# Antibody variants against an FMN-binding protein

Target, FMN-binding protein: MKKIILIGLMLLWSLLSFAERKEASAMGFKDEIRVILDMQGGKIVSIEVQHRDPERVAGPAIQQLKQEILSKQSVDVDDIAGATATSQGLRQAVQKAMEK

Starting antibody Fv (heavy chain H:, light chain L:, each numbered sequentially): VH: EVQLVESGGGLVQPGGSLRLSCAASGFSLRGFEMNWVRQAPGKGLEWVGEIVSLPLFTTTHYAESVKGRFTISRDDSKNSLYLQMNSLKTEDTAVYYCARLFVTLDPDVPEDARKMPWGQGTTVTVSS VL: DIVMTQTPLSLSVTPGQPASISCKSSQSLDDGYGDIFLNWVLQKPGQSPQRLIYEASNRDSGVPDRFSGSGSGTDFTLKISRVEAEDVGVYYCMQNLTGLTFGQGTKLEIK

Folding the sequences together gives this model.
């Protein structure tokens, strides 16, 4: 009983330590885009994006791309028309973070 | 040929509802910002709201005067934009225009995409 | 909310003479990358609005070169070098940085 409880706590601790936070940057429109990935079990769980690209155009594009990358679990998604440099920067930053 | 055609205007009593349509032709609504703009009789242009619609991301913003009463939506299969107007007031009396806007960071934008077409407008009269 | 203030609200111009319209915004319309979210729109009598100028100084296709826009930050100007009879209407400045907000309009008439 005591050993089984200890083994259960160690397994729970291992599951918690499997979650990782990975980050990288790549050039967007004329400034860097930084991403922070929350990883769990080799999957991207969330993508936090920090950027200085013009929000009027880049904001919607980043939100769209985040949803596509999360759904596909891949950066192999199309660039957003009108925001090509932002799209490429975000995809590159996510790719770099995943490779770490 | 890029065209926008509004329809659905008419006479309605205060507190009533009306649904406006904006049919687009010559281009796909996908990827464009679409706006509703109104003009009361003898007055200037007033923004009503906008919709930015991407395949997985749609956002809307509204002027304070219509927030909570008006809803913008789109139907990609009909290439159409809609304005649902509820709890109408006499100050909502106006000609309603839809307008396309393409805001881009890309340098190589086709000239037709850069244009800002407007529809001919549809008249809404809110009166007892 | 961005407030757009236009002056004058009315102009009466002899044909062939210049006209100038000022527009001030309550906050900067520059994005720091060379984009300026200021537009000029003309509504001729009985017609739908039409954009003349985008990004403060760029003429839309088909707009005569007698129309010119200038300015940055919060201060903008539309100039017509030689007013013609067909230029009659109401001119609006319009910001498109957040939503669309219009100035009050400047009615241009011919003397």
């Amino acid at each position: 009983m005591k050993k089984i409880i200890l083994i259960g706590l160690m397994l729970l601790w291992s599951l918690l330590s499997f979650a990782e936070r990975k980050e990288a940057s790549a050039m967007g429109f004329k400034d860097e885009i930084r991403v922070i990935l929350d990883m769990q079990g080799g999957k991207i769980v969330s993508i936090e994006v920090q950027h200085r690209d013009p929000e009027r155009v880049a904001g919607p594009a980043i939100q769209q791309l985040k949803q596509e990358i999360l759904s596909k679990q891949s950066v192999d998604v199309d660039d957003i028309a009108g925001a090509t440099a932002t799209s490429q920067g975000l995809r590159q930053a996510v790719q770099k973070a995943m490779e770490k | 040929e890029v065209q926008l055609v509004e329809s659905g205007g008419g006479l309605v009593q205060p507190g009533g509802s009306l649904r406006l349509s904006c049919a687009a032709s010559g281009f796909s609504l996908r990827g464009f910002e679409m706006n509703w703009v109104r003009q009361a009789p003898g007055k200037g242009l007033e923004w009503v709201g906008e919709i930015v619609s991407l395949p997985l991301f749609t956002t809307t913003h509204y002027a304070e005067s219509v927030k909570g009463r008006f809803t913008i939506s789109r139907d990609d299969s009909k290439n159409s934009l809609y304005l649902q107007m509820n709890s109408l007031k006499t100050e909502d009396t106006a000609v309603y225009y839809c307008a396309r806007l393409f805001v881009t960071l890309d340098p190589d934008v086709p000239e037709d995409a850069r244009k800002m077409p407007w529809g001919q407008g549809t008249t809404v009269t809110v009166s007892s | 909310d961005i407030v757009m203030t236009q002056t004058p609200l009315s102009l009466s111009v002899t044909p062939g003479q210049p006209a100038s319209i000022s527009c001030k915004s309550s906050q900067s319309l520059d994005d720091g990358y060379g984009d300026i979210f200021l537009n000029w729109v003309l509504q001729k009598p009985g017609q739908s609005p039409q954009r003349l100028i985008y990004e403060a100084s760029n003429r839309d296709s088909g707009v005569p070169d007698r129309f010119s826009g200038s300015g940055s930050g919060t201060d903008f100007t539309l100039k017509i070098s030689r007013v013609e009879a067909e230029d009659v209407g109401v001119y609006y400045c319009m910001q498109n940085l957040t939503g669309l907000t219009f100035g009050q309009g400047t009615k241009l008439e011919i003397k």

All structures and binding outcomes here were computed, and none was measured.

## Variant 1

The first variant combined H:P55→N and L:N96→D. H:P55 had only grazed target Q64, while the backbone of L:N96 had hydrogen-bonded to target R56. Predicted affinity decreased, and the starting design remained the running best. No reliable bound structure emerged, so contacts could not explain the loss.

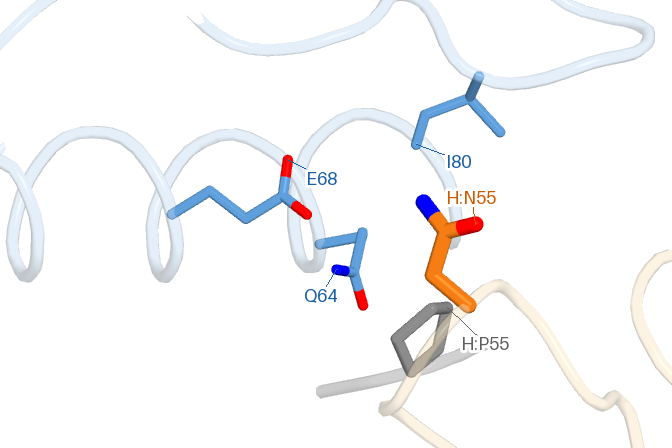
H:P55→N laid onto the earlier pose near target Q64, E68 and I80, with the old side chain gray, the new orange and target residues blue. Only one of the repeated predictions is pictured each time, with dashes for its possible hydrogen bonds; the text counts only contacts that most of the models share.

## Variant 2

H:L54→S replaced a leucine lying against target P60 and Q64, and L:L97→W replaced one whose backbone bonded to target R56. The pair was computed to be unfavorable. The antibody could not be placed with confidence, leaving lost packing and tryptophan's bulk as conjectures.

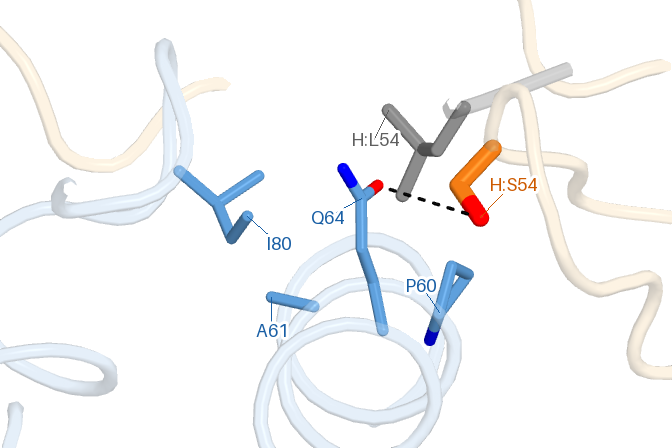
H:L54→S beside target P60, A61, Q64 and I80.

## Variant 3

H:F57→I was paired with H:T104→I. The phenylalanine had covered target P60, Q63 and Q64, and the threonine had hydrogen-bonded to the backbone of target G82. Computed binding went down. Isoleucine lacks threonine's hydroxyl, but without a dependable model of the complex the cause stayed open.

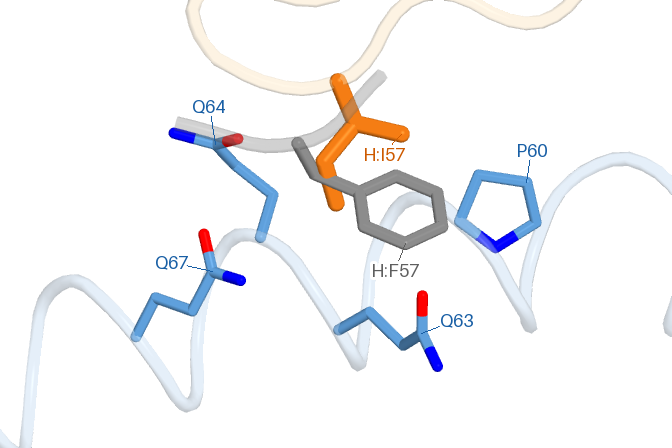
H:F57→I beside target P60, Q63, Q64 and Q67.

## Variant 4

H:E33→Y replaced a glutamate salt-bridged to target R56, while H:F57→V shrank the side chain over target P60, Q63 and Q64. Predicted affinity increased greatly, and this variant became the running best.

H:Y33 lay against target R56 and hydrogen-bonded to its backbone, while H:E50 took over the salt bridge. H:V57 kept the Q63 and Q64 contacts. Elsewhere, H:P55 packed against target Q64 and the L:Y33 backbone bonded to target K30, although some packing on target E68, G82 and R56 was lost. Holding R56 by ring, hydroxyl and charge together plausibly helped, but neither mutation was tested alone.

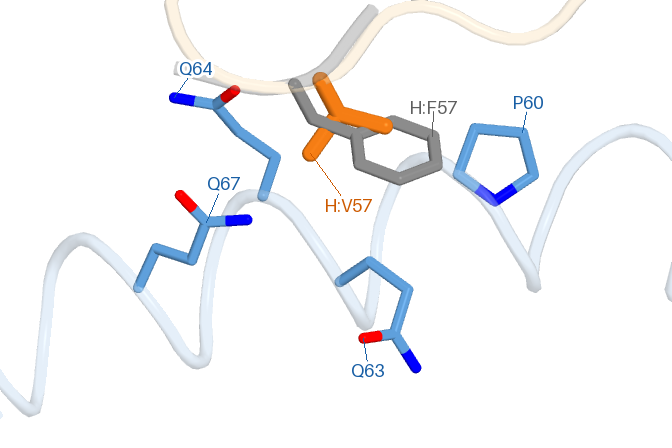
H:F57→V beside target P60, Q63, Q64 and Q67.

## Variant 5

H:L56→F enlarged a residue resting on target Q64 and Q67, and L:L97→I altered one that now scarcely reached target R56. Computed binding was essentially unchanged, and neither mutation was kept. H:F56 added contact with target E68, apparently to little effect.

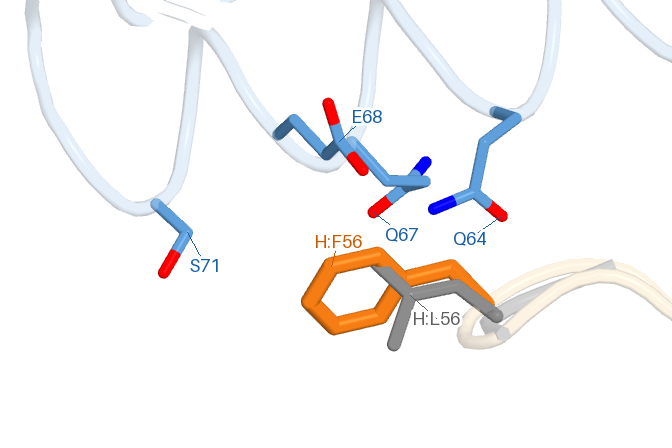
H:L56→F beside target Q64, Q67, E68 and S71.

## Variant 6

H:Y33→D removed the ring and hydroxyl engaging target R56, and L:G99→Q added a side chain where glycine had brushed that arginine. Predicted affinity decreased sharply.

H:D33 formed a salt bridge with R56, while L:Q99 remained marginal. L:D35 gained a salt bridge to target K30, and L:Y33 lost its packing on target F29. As in variant 4, an acid at H:33 seemed a poor substitute for tyrosine, though the glutamine may have contributed.

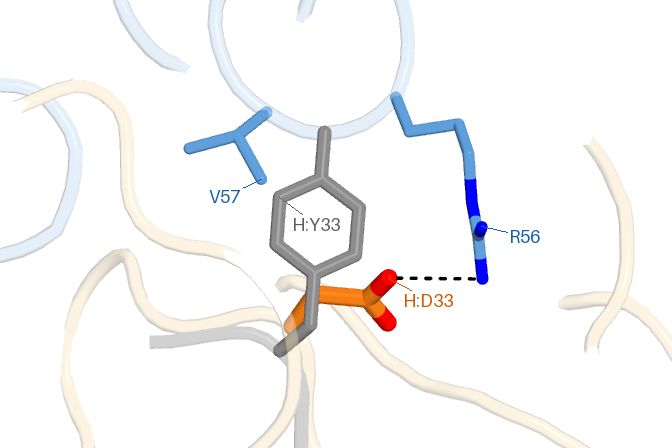
H:Y33→D near target R56 and V57, with the old binder laid onto the new pose.

## Variant 7

H:V103→L lengthened a side chain touching target R56 and V57, and L:D35→I replaced an aspartate with no consistent target contact. Computed binding went up, and both mutations entered the running best.

H:L103 packed against R56 alone, L:I35 grazed target P54, and H:L56 regained target E68. These small shifts did not clearly explain the gain.

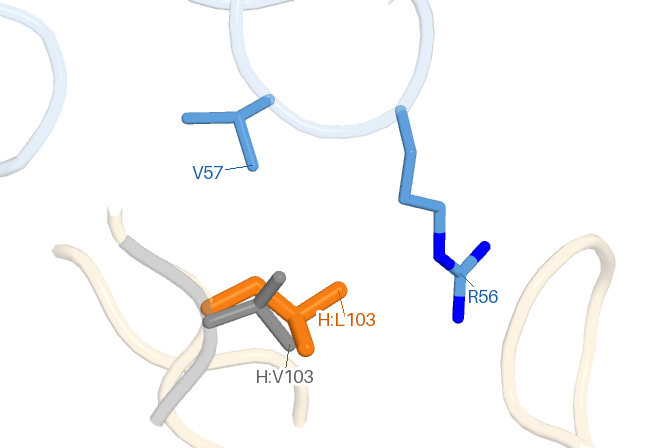
H:V103→L beside target R56 and V57.

## Variant 8

H:L54→R and H:L105→T made two leucines polar. The first had contacted target P60, Q64 and I80, and the second target F29, P54 and V57. The combination was computed to be unfavorable.

H:R54 lost P60, and H:P55 no longer packed against Q64. H:T105 retained its partners and its backbone hydrogen bond to target G82. Both largely nonpolar patches probably suited leucine better, though the two effects could not be separated.

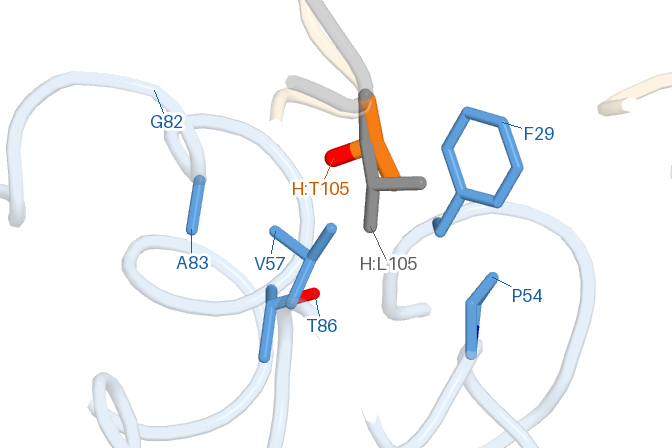
H:L105→T among target F29, P54, V57, G82, A83 and T86.

## Variant 9

H:V52→L extended a valine that just reached target P60, and L:N96→T changed a residue bonded through its backbone to target R56. Predicted affinity increased, and both mutations were carried forward.

H:L52 now packed against P60, while L:T96 preserved the backbone bond. Better coverage of the nonpolar proline ring was the likelier explanation, although a contribution from threonine was not excluded.

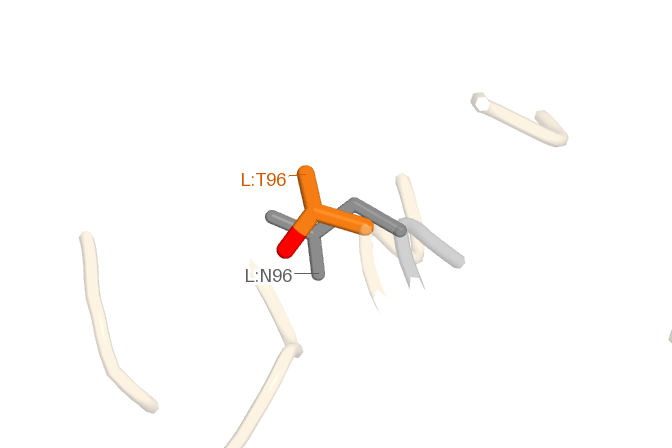
L:N96→T, with no target residue near enough to be drawn.

## Variant 10

H:Y33→F deleted the hydroxyl bonded to the backbone of target R56, and H:T104→N replaced a residue by then only skimming target V57 and G82. Computed binding went down steeply.

H:F33 still lay against R56 but lacked the hydrogen bond, and H:N104 stayed peripheral. H:D106 gained target A83, but L:Y33 lost target R52 and P54, and L:F37 lost R56. The missing hydroxyl probably mattered, yet both variants that replaced H:T104 fared worse, so that mutation also remained suspect.

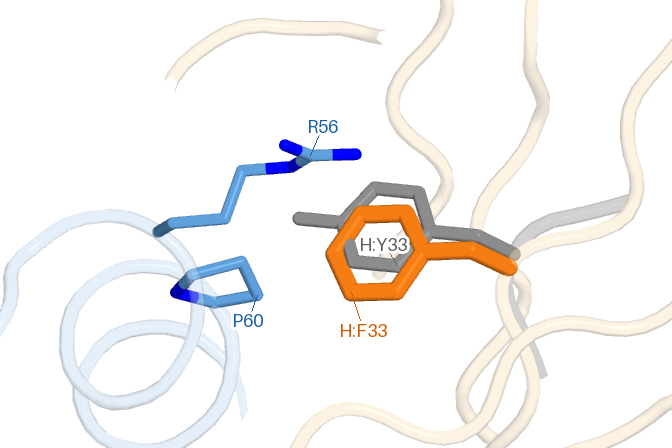
H:Y33→F beside target R56 and P60.

## Variant 11

H:P55→K was combined with L:T96→S. The proline had rested on target Q64, and the threonine backbone had bonded to target R56. Predicted affinity held about level, and the running best stood.

H:K55 made a backbone hydrogen bond to Q64 and a salt bridge to target E68, while L:S96 kept its bond. The new charge pair may have barely repaid the cost of shedding water.

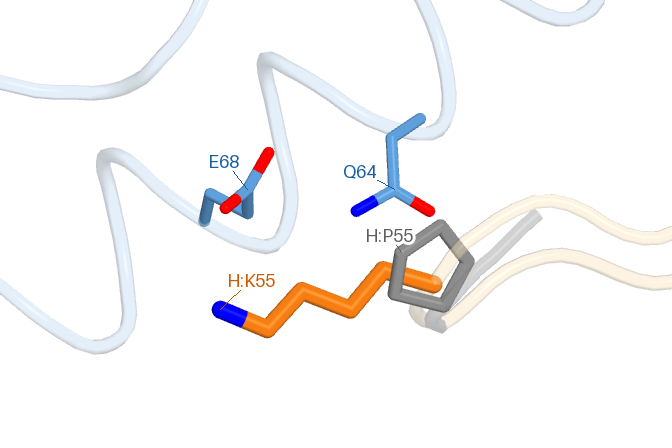
H:P55→K beside target Q64 and E68.

## Variant 12

H:D106→K reversed the charge of a residue hydrogen-bonded to the backbones of target G82 and T84 and to the T84 side chain. L:F37→Y added a hydroxyl to a ring against target R56. Together they were computed to be unfavorable.

H:K106 made only glancing contact, whereas L:Y37 maintained its packing. Lysine's side chain cannot accept hydrogen bonds from backbone amides as a carboxylate can, which probably explained the loss.

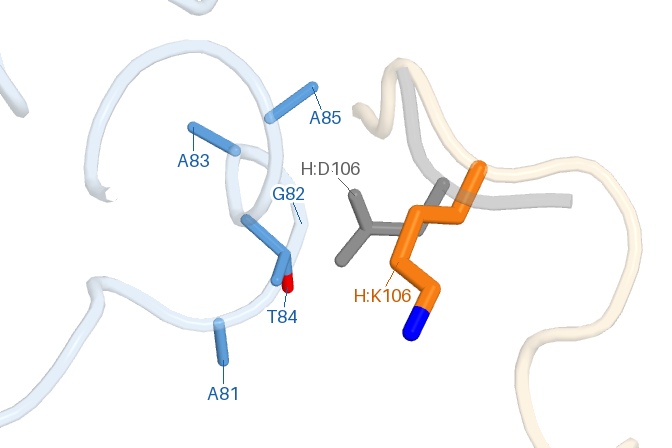
H:D106→K beside target A81, G82, A83, T84 and A85.

## Variant 13

H:P55→L and H:L56→F changed neighbors along a target helix, where the proline had touched Q64 and the leucine Q64, Q67 and E68. Computed binding hardly moved, and neither was retained. H:L55 exchanged packing for a backbone hydrogen bond to Q64, and H:F56 reproduced the leucine's contacts, suggesting a tolerant stretch of the interface.

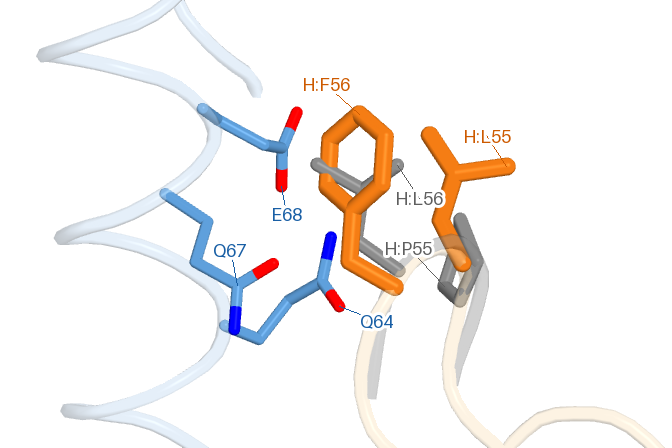
H:L56→F and H:P55→L beside target Q64, Q67 and E68.

## Variant 14

H:P55→E replaced the proline on target Q64, and H:D106→G removed the carboxylate bonded to target G82 and T84. Predicted affinity decreased.

H:E55 sat near the like-charged target E68, and H:G106 merely brushed target F29. New packing by H:F102 on target A81 and H:T104 on G82 apparently did not compensate. Repulsion, the lost hydrogen bonds or both could have been responsible.

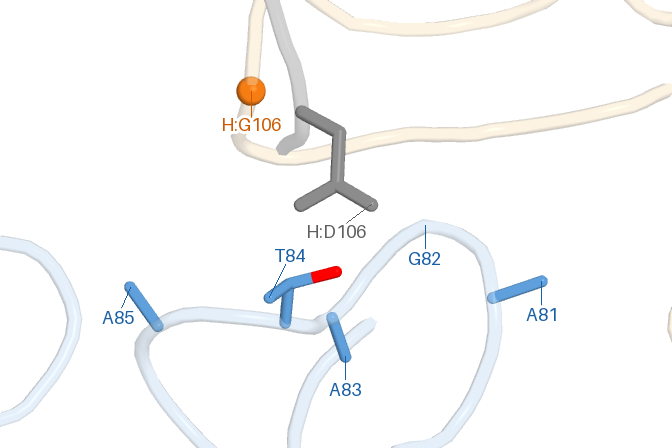
H:D106→G beside target A81, G82, A83, T84 and A85.

## Variant 15

H:L52→G removed the side chain covering target P60, and H:L56→S shortened the one spanning target Q64, Q67 and E68. Computed binding went down.

H:G52 made no lasting contact. H:S56 added a hydrogen bond to Q64 but lost E68, and H:V57 lost its backbone bond to Q64. Reduced nonpolar packing was the likely cause, consistent with variant 9.

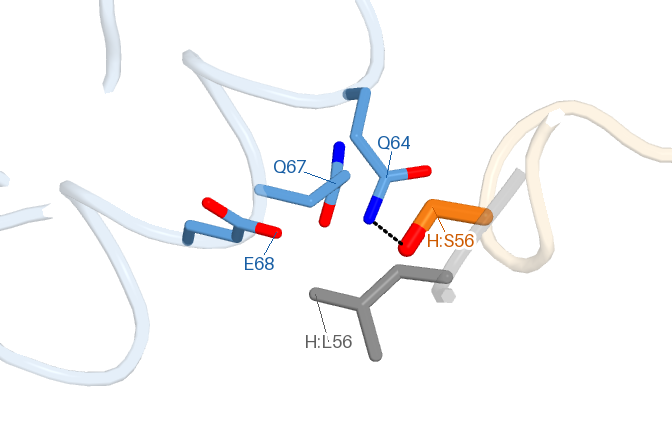
H:L56→S beside target Q64, Q67 and E68.

## The final design and the target's preferences

Variant 9 was the best overall, with predicted affinity far above that of the start. It carried H:E33→Y, H:V52→L, H:F57→V, H:V103→L, L:D35→I and L:N96→T.

Final sequence: VH: EVQLVESGGGLVQPGGSLRLSCAASGFSLRGFYMNWVRQAPGKGLEWVGEILSLPLVTTTHYAESVKGRFTISRDDSKNSLYLQMNSLKTEDTAVYYCARLFLTLDPDVPEDARKMPWGQGTTVTVSS VL: DIVMTQTPLSLSVTPGQPASISCKSSQSLDDGYGIIFLNWVLQKPGQSPQRLIYEASNRDSGVPDRFSGSGSGTDFTLKISRVEAEDVGVYYCMQTLTGLTFGQGTKLEIK

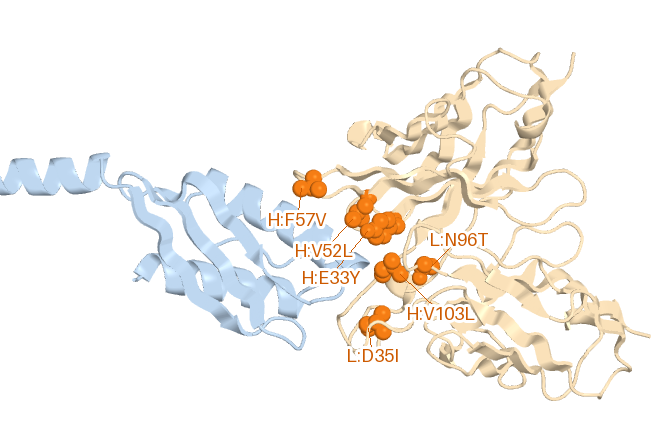
The whole final complex, with the target pale blue, the binder pale orange and side chains differing from the start as orange spheres.

Because mutations came in pairs, preferences at single positions remained inferences. The predictions favored surrounding target R56 with a tyrosine at H:33, a salt bridge from H:E50 and packing from H:L103 and L:F37. L:96 bonded to it through the backbone and accepted threonine or serine.

Along the target helix from P60 to E68, they favored nonpolar side chains: leucine at H:52 and H:54, leucine or phenylalanine at H:56, and valine at H:57. H:55 tolerated proline, lysine or leucine. At the target's loops, the preferred design placed H:L105 and L:Y33 against F29 and P54, and used the H:D106 carboxylate to bond with G82 and T84.

The predictions argued against acids or phenylalanine at H:33, polar replacements for the heavy chain's packing leucines, glycine at H:52, glutamate near target E68, and replacing H:T104 or H:D106. Overall, they favored close packing and hydrogen bonds to the target's backbone over additional salt bridges.